Biochemist: Let's fix the two chains first. The target is the ribosomal silencing factor RsfS from Eubacteriales: MSKISVLEIAAKALNDKKATDLYAVKISDLTIIADYFLLATATSTTHVRALVNAVEEALEKVGIQPHHVEGKATGWILLDYGDTVIHVFTKEAREYYQLERLWNDGEKIDLAKILETAQEAE
The binder is a nanobody, and this version is our first template: QVQLVESGGGLVQAGGSLRLSCAASGSIFSDALVGWYRQAPGKQRELVATIFGSVVRLYADSVKGRFTISRDNAKNTVYLQMNSLKPEDTAVYYCRHKYFAEGRGYDYWGQGTQVTVSS

This is the structural model for those sequences.
Amino acid sequence: MSKISVLEIAAKALNDKKATDLYAVKISDLTIIADYFLLATATSTTHVRALVNAVEEALEKVGIQPHHVEGKATGWILLDYGDTVIHVFTKEAREYYQLERLWNDGEKIDLAKILETAQEAE
Amino acid sequence: QVQLVESGGGLVQAGGSLRLSCAASGSIFSDALVGWYRQAPGKQRELVATIFGSVVRLYADSVKGRFTISRDNAKNTVYLQMNSLKPEDTAVYYCRHKYFAEGRGYDYWGQGTQVTVSS
């Protein structure tokens, strides 16, 4: 039986709302800010907002609120849930920032397994 | 126009500490991706640390546990606290601000500040 987690709930919400290029990594570093990053791509700034809303709604249903939401005007929105930070980009912004290059050495998370587990629990 | 001014470099003995500052003038945004880079003589410029917003902080493996990046939005300033300095940290340190808005990328570099760590 898997635990419900911010990463799992957010990934399912993003996938259900048709985010693309979902990518998750476990950060093995000395920072105390976050353990996981989850990245998603939207087709437009309107879609960015819809994805962010879907994540916030899904987590609120289990009593979890974000600590911080950043970047609302840029085509890159960051949702800070403490142990997990979620990044939602338009395609153009994702290509410009190329954040994945900053944590290439992190442990990639198998999102297919996470989404399969959530489906089984339903 | 945006201008970035680094300060806080200098000569320090190994094991010592320095705090670098990158002060921005003009309309710098709290949602910019800010990084510290360094370039040692004869080497390529490399990323040292980066911060986005108040929470995303990433470090090169060579500086993890010794360097801390932080941000003071009220002062439009980003800091790099460098502890337990080693001779191999000797380099010119540059700050960089990037952000993307309305289909356009903005990418600013400071002029650099020298850090020299003696043995």
What does the site look like?

Structural biologist: RsfS is known for binding the large ribosomal subunit and hindering the subunits from joining. The site on it is largely greasy and aromatic: F37, W76, L78, V85, L99, L102 and W103, with Y96 and Y97 alongside. Charged residues, including D29, E70, K72, D80 and E92, are scattered among them. The binder's CDR2 covers much of the greasy part, while CDR3 sits on the target's Y96 and Y97.

Biochemist: And where do the outcomes come from?

Structural biologist: They are computed, like the structures: each effect on binding is read from how a prediction model rates the interface, and nothing is measured.

Biochemist: Take L58I, in CDR2. Is it predicted to be the better binder?

Structural biologist: No, it is predicted comparable, so the template stays. L58 packs on the target's L102 and W103, and I58 keeps both. Around it, F52 picks up F89 and Y97 and T50 reaches L102, while D31 loses G71 and V55 loses D80. Leucine and isoleucine are similar in size and equally greasy, which probably explains the small effect.

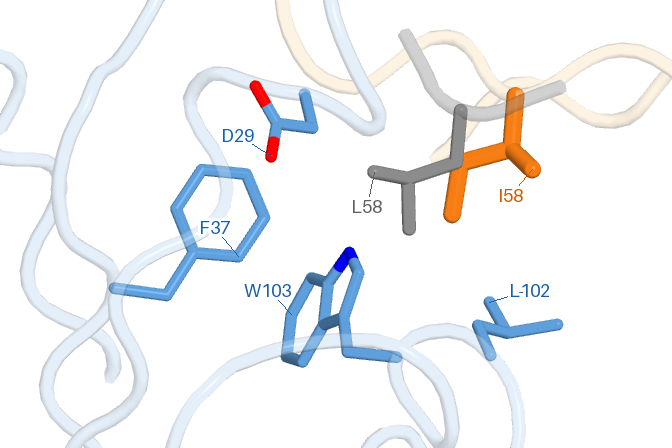
Close-up of L58I, with the old side chain gray, the new one orange, and the target's D29, F37, L102 and W103 blue. In every panel, a dashed line is a polar contact in that particular model; the text goes by what most predictions agree on, which may be fewer bonds.

Biochemist: Next, F52W + L58P, both in CDR2. How would you characterise the effect?

Structural biologist: Unfavourable: binding is predicted to suffer, and the template is kept. F52 packs on the target's W76 and L78, and L58 on L102 and W103. The model settles on no reliable placement for the variant, so its new contacts can't be read. Proline's rigidity may disturb the loop, but the two swaps can't be separated.

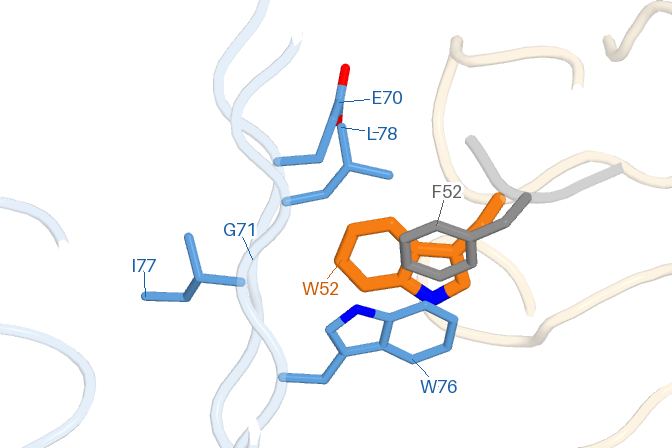
Close-up of F52W from this step, with the target's E70, G71, W76, I77 and L78.

Biochemist: True or false: K98P, in CDR3, binds less tightly than the template?

Structural biologist: True, by prediction, so K98 stays. Its side chain hydrogen-bonds to the backbone of the target's Y96 and packs against that residue. The variant has no dependable pose, but proline's side chain can't form a hydrogen bond, so that link is presumably lost.

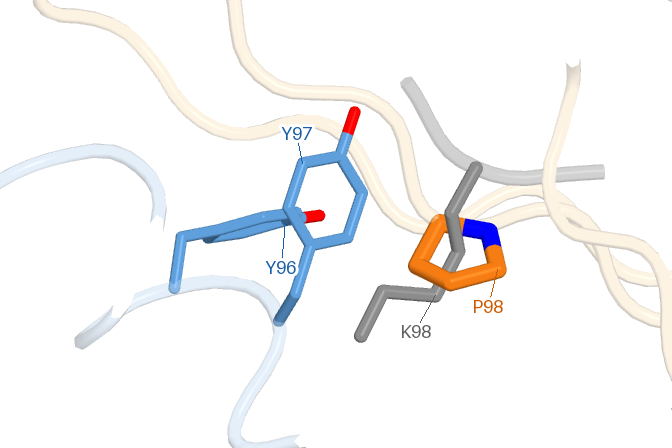
Close-up of K98P, with the target's Y96 and Y97.

Biochemist: Now L33V + V56M + F100V, one swap in each CDR. Beneficial, detrimental or neutral?

Structural biologist: Detrimental, and by a large predicted margin; the template is unchanged. L33 packs on the target's W76, Y97 and L99, and V56 on F37. F100 packs on E92, A93, Y96 and Y97, and its backbone hydrogen-bonds to Y97. No pose is trustworthy for the variant. Valine is smaller than leucine or phenylalanine, so lost packing is a likely factor, though the shares are unknown.

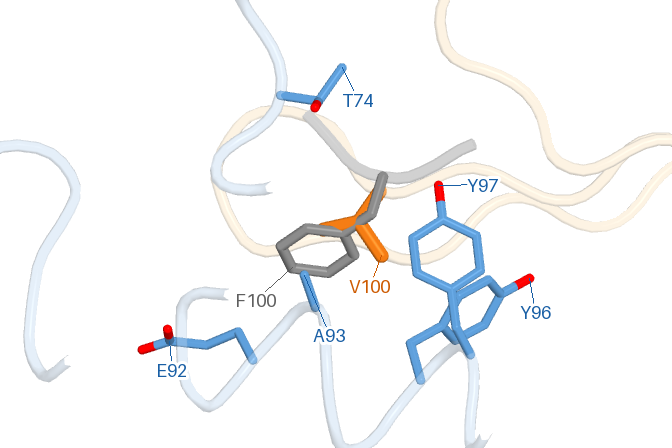
Close-up of F100V from this step, with the target's T74, E92, A93, Y96 and Y97.

Biochemist: L33N + K98L + F100W, in CDR1 and CDR3. Does this weaken or strengthen the association?

Structural biologist: It is predicted to weaken it, and the template holds. The swaps replace L33's greasy packing, K98's hydrogen bond to the target's Y96 backbone and F100's ring among E92, A93, Y96 and Y97. The replacements can't be placed with confidence. Polar asparagine probably suits L33's greasy surroundings poorly, and leucine can't replace lysine's hydrogen bond, but no single swap can be blamed.

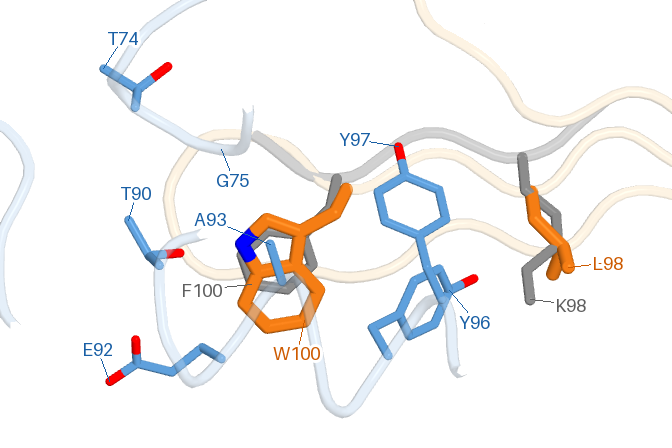
Close-up of K98L and F100W from this step, with the target's T74, G75, T90, E92, A93, Y96 and Y97.

Biochemist: What is K98P + F100Y, both in CDR3, likely to do to binding?

Structural biologist: Likely diminish it, according to the prediction; we keep the template. K98 and F100 both sit against the target's Y96, and F100 also covers E92, A93 and Y97. Again the model finds no firm placement. K98P is already predicted worse alone, so it may account for this result, leaving F100Y unjudged.

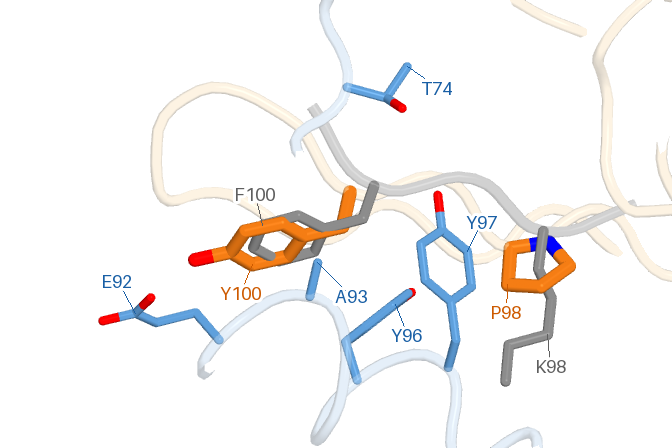
Close-up of K98P and F100Y, with the target's T74, E92, A93, Y96 and Y97.

Biochemist: Is G53Y, in CDR2, predicted to be the better binder?

Structural biologist: Yes, predicted better, and it becomes the template. G53 only grazes the target's E70. Y53 packs on E70, G71, W76 and L78, and its side chain hydrogen-bonds to the backbone of W76. Nearby, F52 gains F37 and V55 gains H68 and E70, while D31 loses G71 and S54 loses its hydrogen bond to E70. The likely reason is simple: glycine has no side chain, and tyrosine brings both a ring and a hydroxyl.

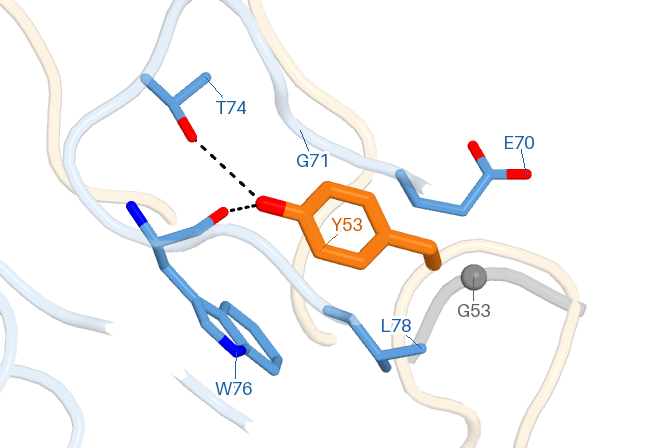
Close-up of G53Y, with the target's E70, G71, T74, W76 and L78.

Biochemist: On that template, F52H + Y59D + F100W. What is the effect?

Structural biologist: Unfavourable: predicted binding drops, and the Y53 template stays. F52 now packs on the target's F37, W76, L78, H87, L99, L102 and W103; H52 keeps only W76. Y59 packs on I32, whereas D59 just brushes L102. W100 retains all of F100's contacts, including the backbone hydrogen bond to Y97. The pose also shifts, and Y53 loses W76. Histidine is more polar than phenylalanine, a probable handicap on this greasy patch, though the swaps came together.

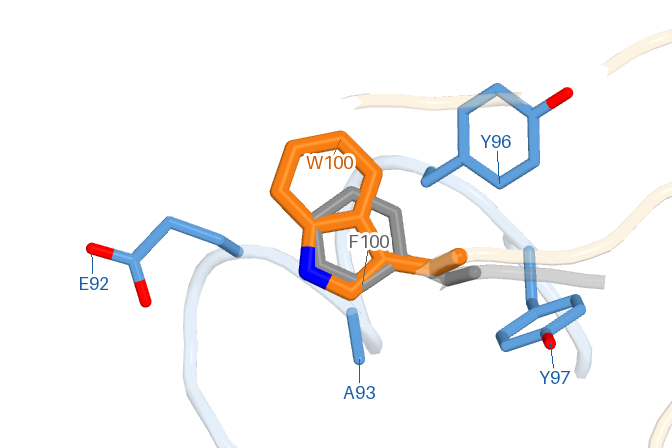
Close-up of F100W from this step, with the target's E92, A93, Y96 and Y97.

Biochemist: True or false: F52I + F100I binds less tightly than the template?

Structural biologist: False; predicted binding is roughly equal, so nothing is carried forward. I52 packs only on the target's W76 and L99. I100 keeps A93, Y96, Y97 and the backbone hydrogen bond to Y97, losing E92. V55 gains L78 but gives up H68 and E70. Isoleucine is smaller than phenylalanine but still greasy, which may be why the pair is tolerated.

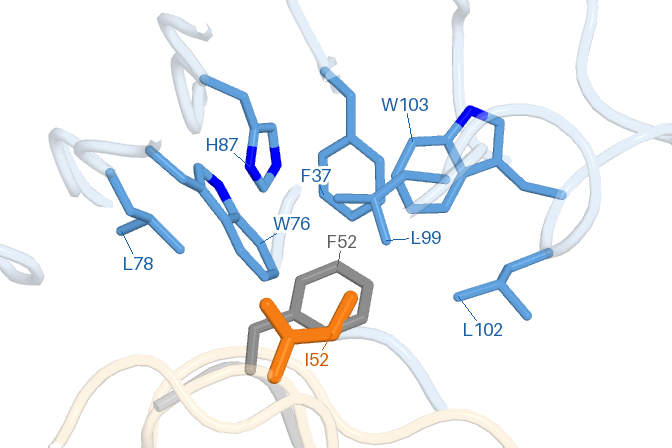
Close-up of F52I from this step, with the target's F37, W76, L78, H87, L99, L102 and W103.

Biochemist: V55N + Y99W, in CDR2 and CDR3. Which label?

Structural biologist: Detrimental, with a large predicted loss; the template stands. V55 packs on the target's H68, E70 and D80, while Y99 only skims Y96 and Y97. The variant's pose is too uncertain to interpret. Asparagine is polar where valine is greasy, a possible cause, but Y99W can't be excluded.

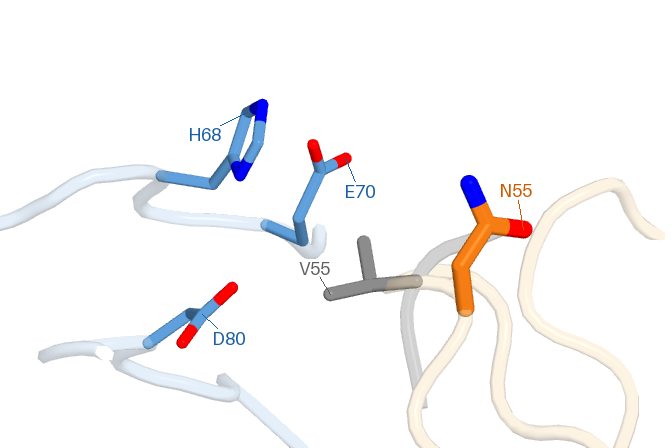
Close-up of V55N from this step, with the target's H68, E70 and D80.

Biochemist: F52T, on its own. Does it weaken or strengthen the association?

Structural biologist: It is predicted to weaken it, so F52 remains in the template. Of F52's seven target contacts, T52 keeps only W76. S54 gains a backbone hydrogen bond to E70 and V55 gains L78, but V56 loses L78 and L58 loses F37. Threonine is small and partly polar, so it probably covers this greasy surface poorly.

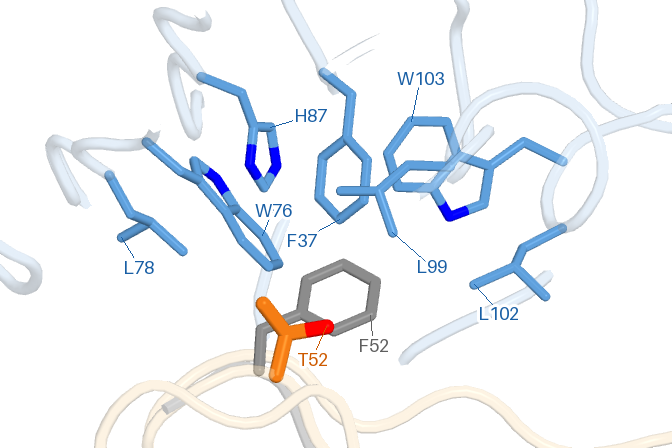
Close-up of F52T, with the target's F37, W76, L78, H87, L99, L102 and W103.

Biochemist: What is F52Y + V56I + F100V likely to do?

Structural biologist: Likely diminish binding, with a large predicted drop; the template is retained. F52 has its broad greasy contacts, V56 packs on the target's F37, L78 and V85, and F100 sits on E92, A93, Y96 and Y97. None of the replacements has a reliable position. The smaller valine at 100 may contribute, as it also appears in the earlier triple swap that fell far, but neither step isolates it.

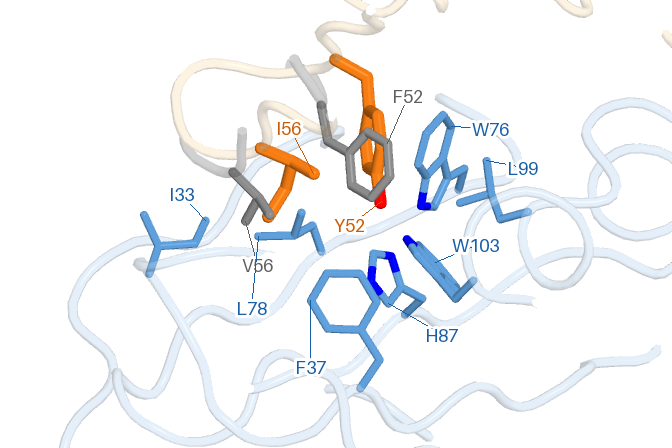
Close-up of F52Y and V56I from this step, with the target's I33, F37, W76, L78, H87, L99 and W103.

Biochemist: F52I + R57I, both in CDR2. Is this predicted to be the better binder?

Structural biologist: Yes, predicted better, and both swaps enter the template. I52 keeps only the target's W76. R57 has no steady contact, but I57 packs on F37 and W103, and its backbone hydrogen-bonds to W103. Y53 loses W76 and now hydrogen-bonds through its side chain to the backbone of G71, while V55 gains F37 and L78. A greasy residue at 57 probably suits F37 and W103 better than a charged one, although R57I is never tried alone.

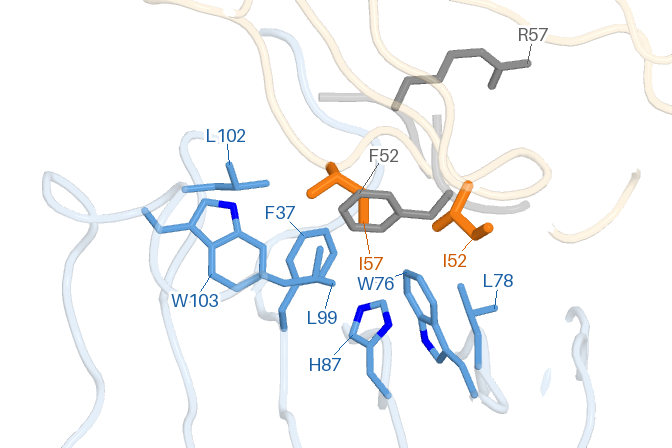
Close-up of F52I and R57I, with the target's F37, W76, L78, H87, L99, L102 and W103.

Biochemist: Y59V + K98R + G105S, one in CDR2 and two in CDR3. What is the effect?

Structural biologist: Favourable: binding is predicted to improve, and all three are carried forward. V59 only skims the target's D29, T31 and I32, where Y59 packed on I32. K98 was merely packing on Y96 in this template; R98 packs there and its side chain also hydrogen-bonds to the Y96 backbone. S105 packs on Y96, which G105 only grazed. The gains around Y96 plausibly outweigh the thinner contact at 59, but credit can't be divided.

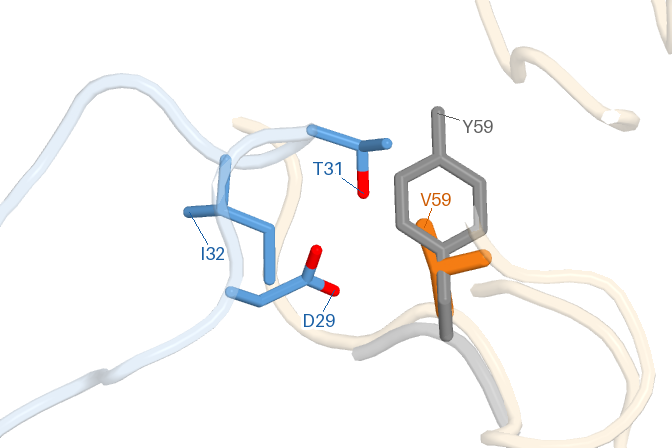
Close-up of Y59V from this step, with the target's D29, T31 and I32.

Biochemist: True or false: I57R + V59Y + F100G binds less tightly than the template?

Structural biologist: True, and much less tightly by prediction, so the template stays. I57 packs on the target's F37 and W103 with a backbone hydrogen bond to W103, V59 makes only light contact, and F100 packs on E92, A93, Y96 and Y97. The variant yields no pose worth reading. Glycine removes F100's whole side chain, a likely major loss, though I57R may add to it.

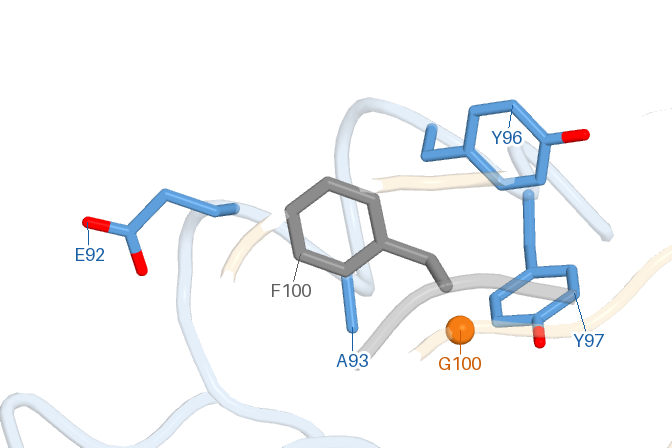
Close-up of F100G from this step, laid onto the earlier design's pose, with the target's E92, A93, Y96 and Y97.

Biochemist: Y53H + V55N + R98W, in CDR2 and CDR3. Beneficial, detrimental or neutral?

Structural biologist: Detrimental, with a large predicted loss, and the template is kept. H53 still packs on the target's E70 and hydrogen-bonds to the G71 backbone, but stops packing on G71. V55 touches F37, L78, D80 and V85; N55 keeps only L78. W98 packs on Y96 and Y97 without R98's hydrogen bond. Salt bridges from D31 to K72 and from K64 to D29 also disappear. Polar asparagine is probably a poor substitute for valine here, but the blame is shared.

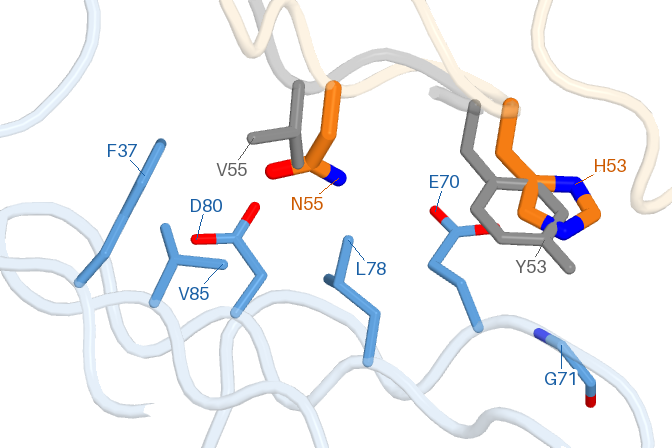
Close-up of Y53H and V55N from this step, with the target's F37, E70, G71, L78, D80 and V85.

Biochemist: So which design finishes best?

Structural biologist: The template set by Y59V + K98R + G105S, which also carries G53Y, F52I and R57I. It is predicted to bind far better than the starting nanobody: QVQLVESGGGLVQAGGSLRLSCAASGSIFSDALVGWYRQAPGKQRELVATIIYSVVILVADSVKGRFTISRDNAKNTVYLQMNSLKPEDTAVYYCRHRYFAEGRSYDYWGQGTQVTVSS

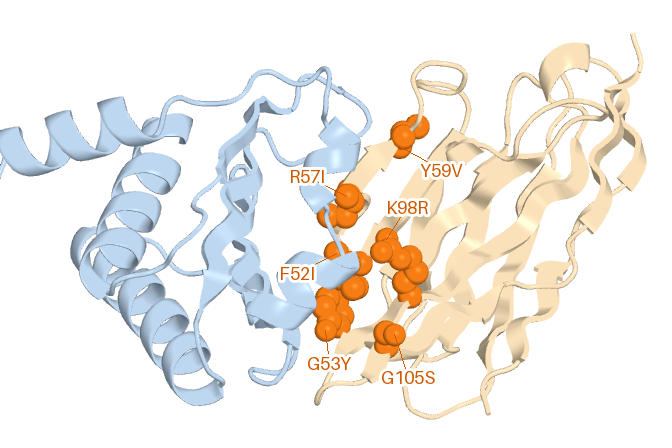
The whole final complex, target pale blue and binder pale orange, with the side chains that differ from the start as orange spheres.

Biochemist: What does this target want from a binder, then?

Structural biologist: The predictions favor greasy side chains in CDR2 against the target's F37, W76, L78, L102 and W103. Position 52 takes phenylalanine, or isoleucine in the pairs tried, but not threonine; histidine appears only in a losing combination. Leucine or isoleucine serves at 58. Isoleucine at 57 looks useful, with the caveat that it arrived alongside F52I. Valine at 55 is worth keeping, since both combinations containing asparagine there fall far.

Biochemist: And the rest?

Structural biologist: Tyrosine at 53 has the clearest support, having improved the prediction alone by filling the space near E70 and G71. At 98, favor a long, positively charged side chain that can hydrogen-bond to the Y96 backbone; proline fails there even alone. At 100, favor a large greasy residue over E92, A93, Y96 and Y97. Isoleucine is tolerated in one pair, while valine and glycine appear only in steep losses. Position 59 seems more forgiving of tyrosine or valine. Above all, avoid shrinking or polarizing the greasy contacts, and test swaps singly where these steps leave the credit shared.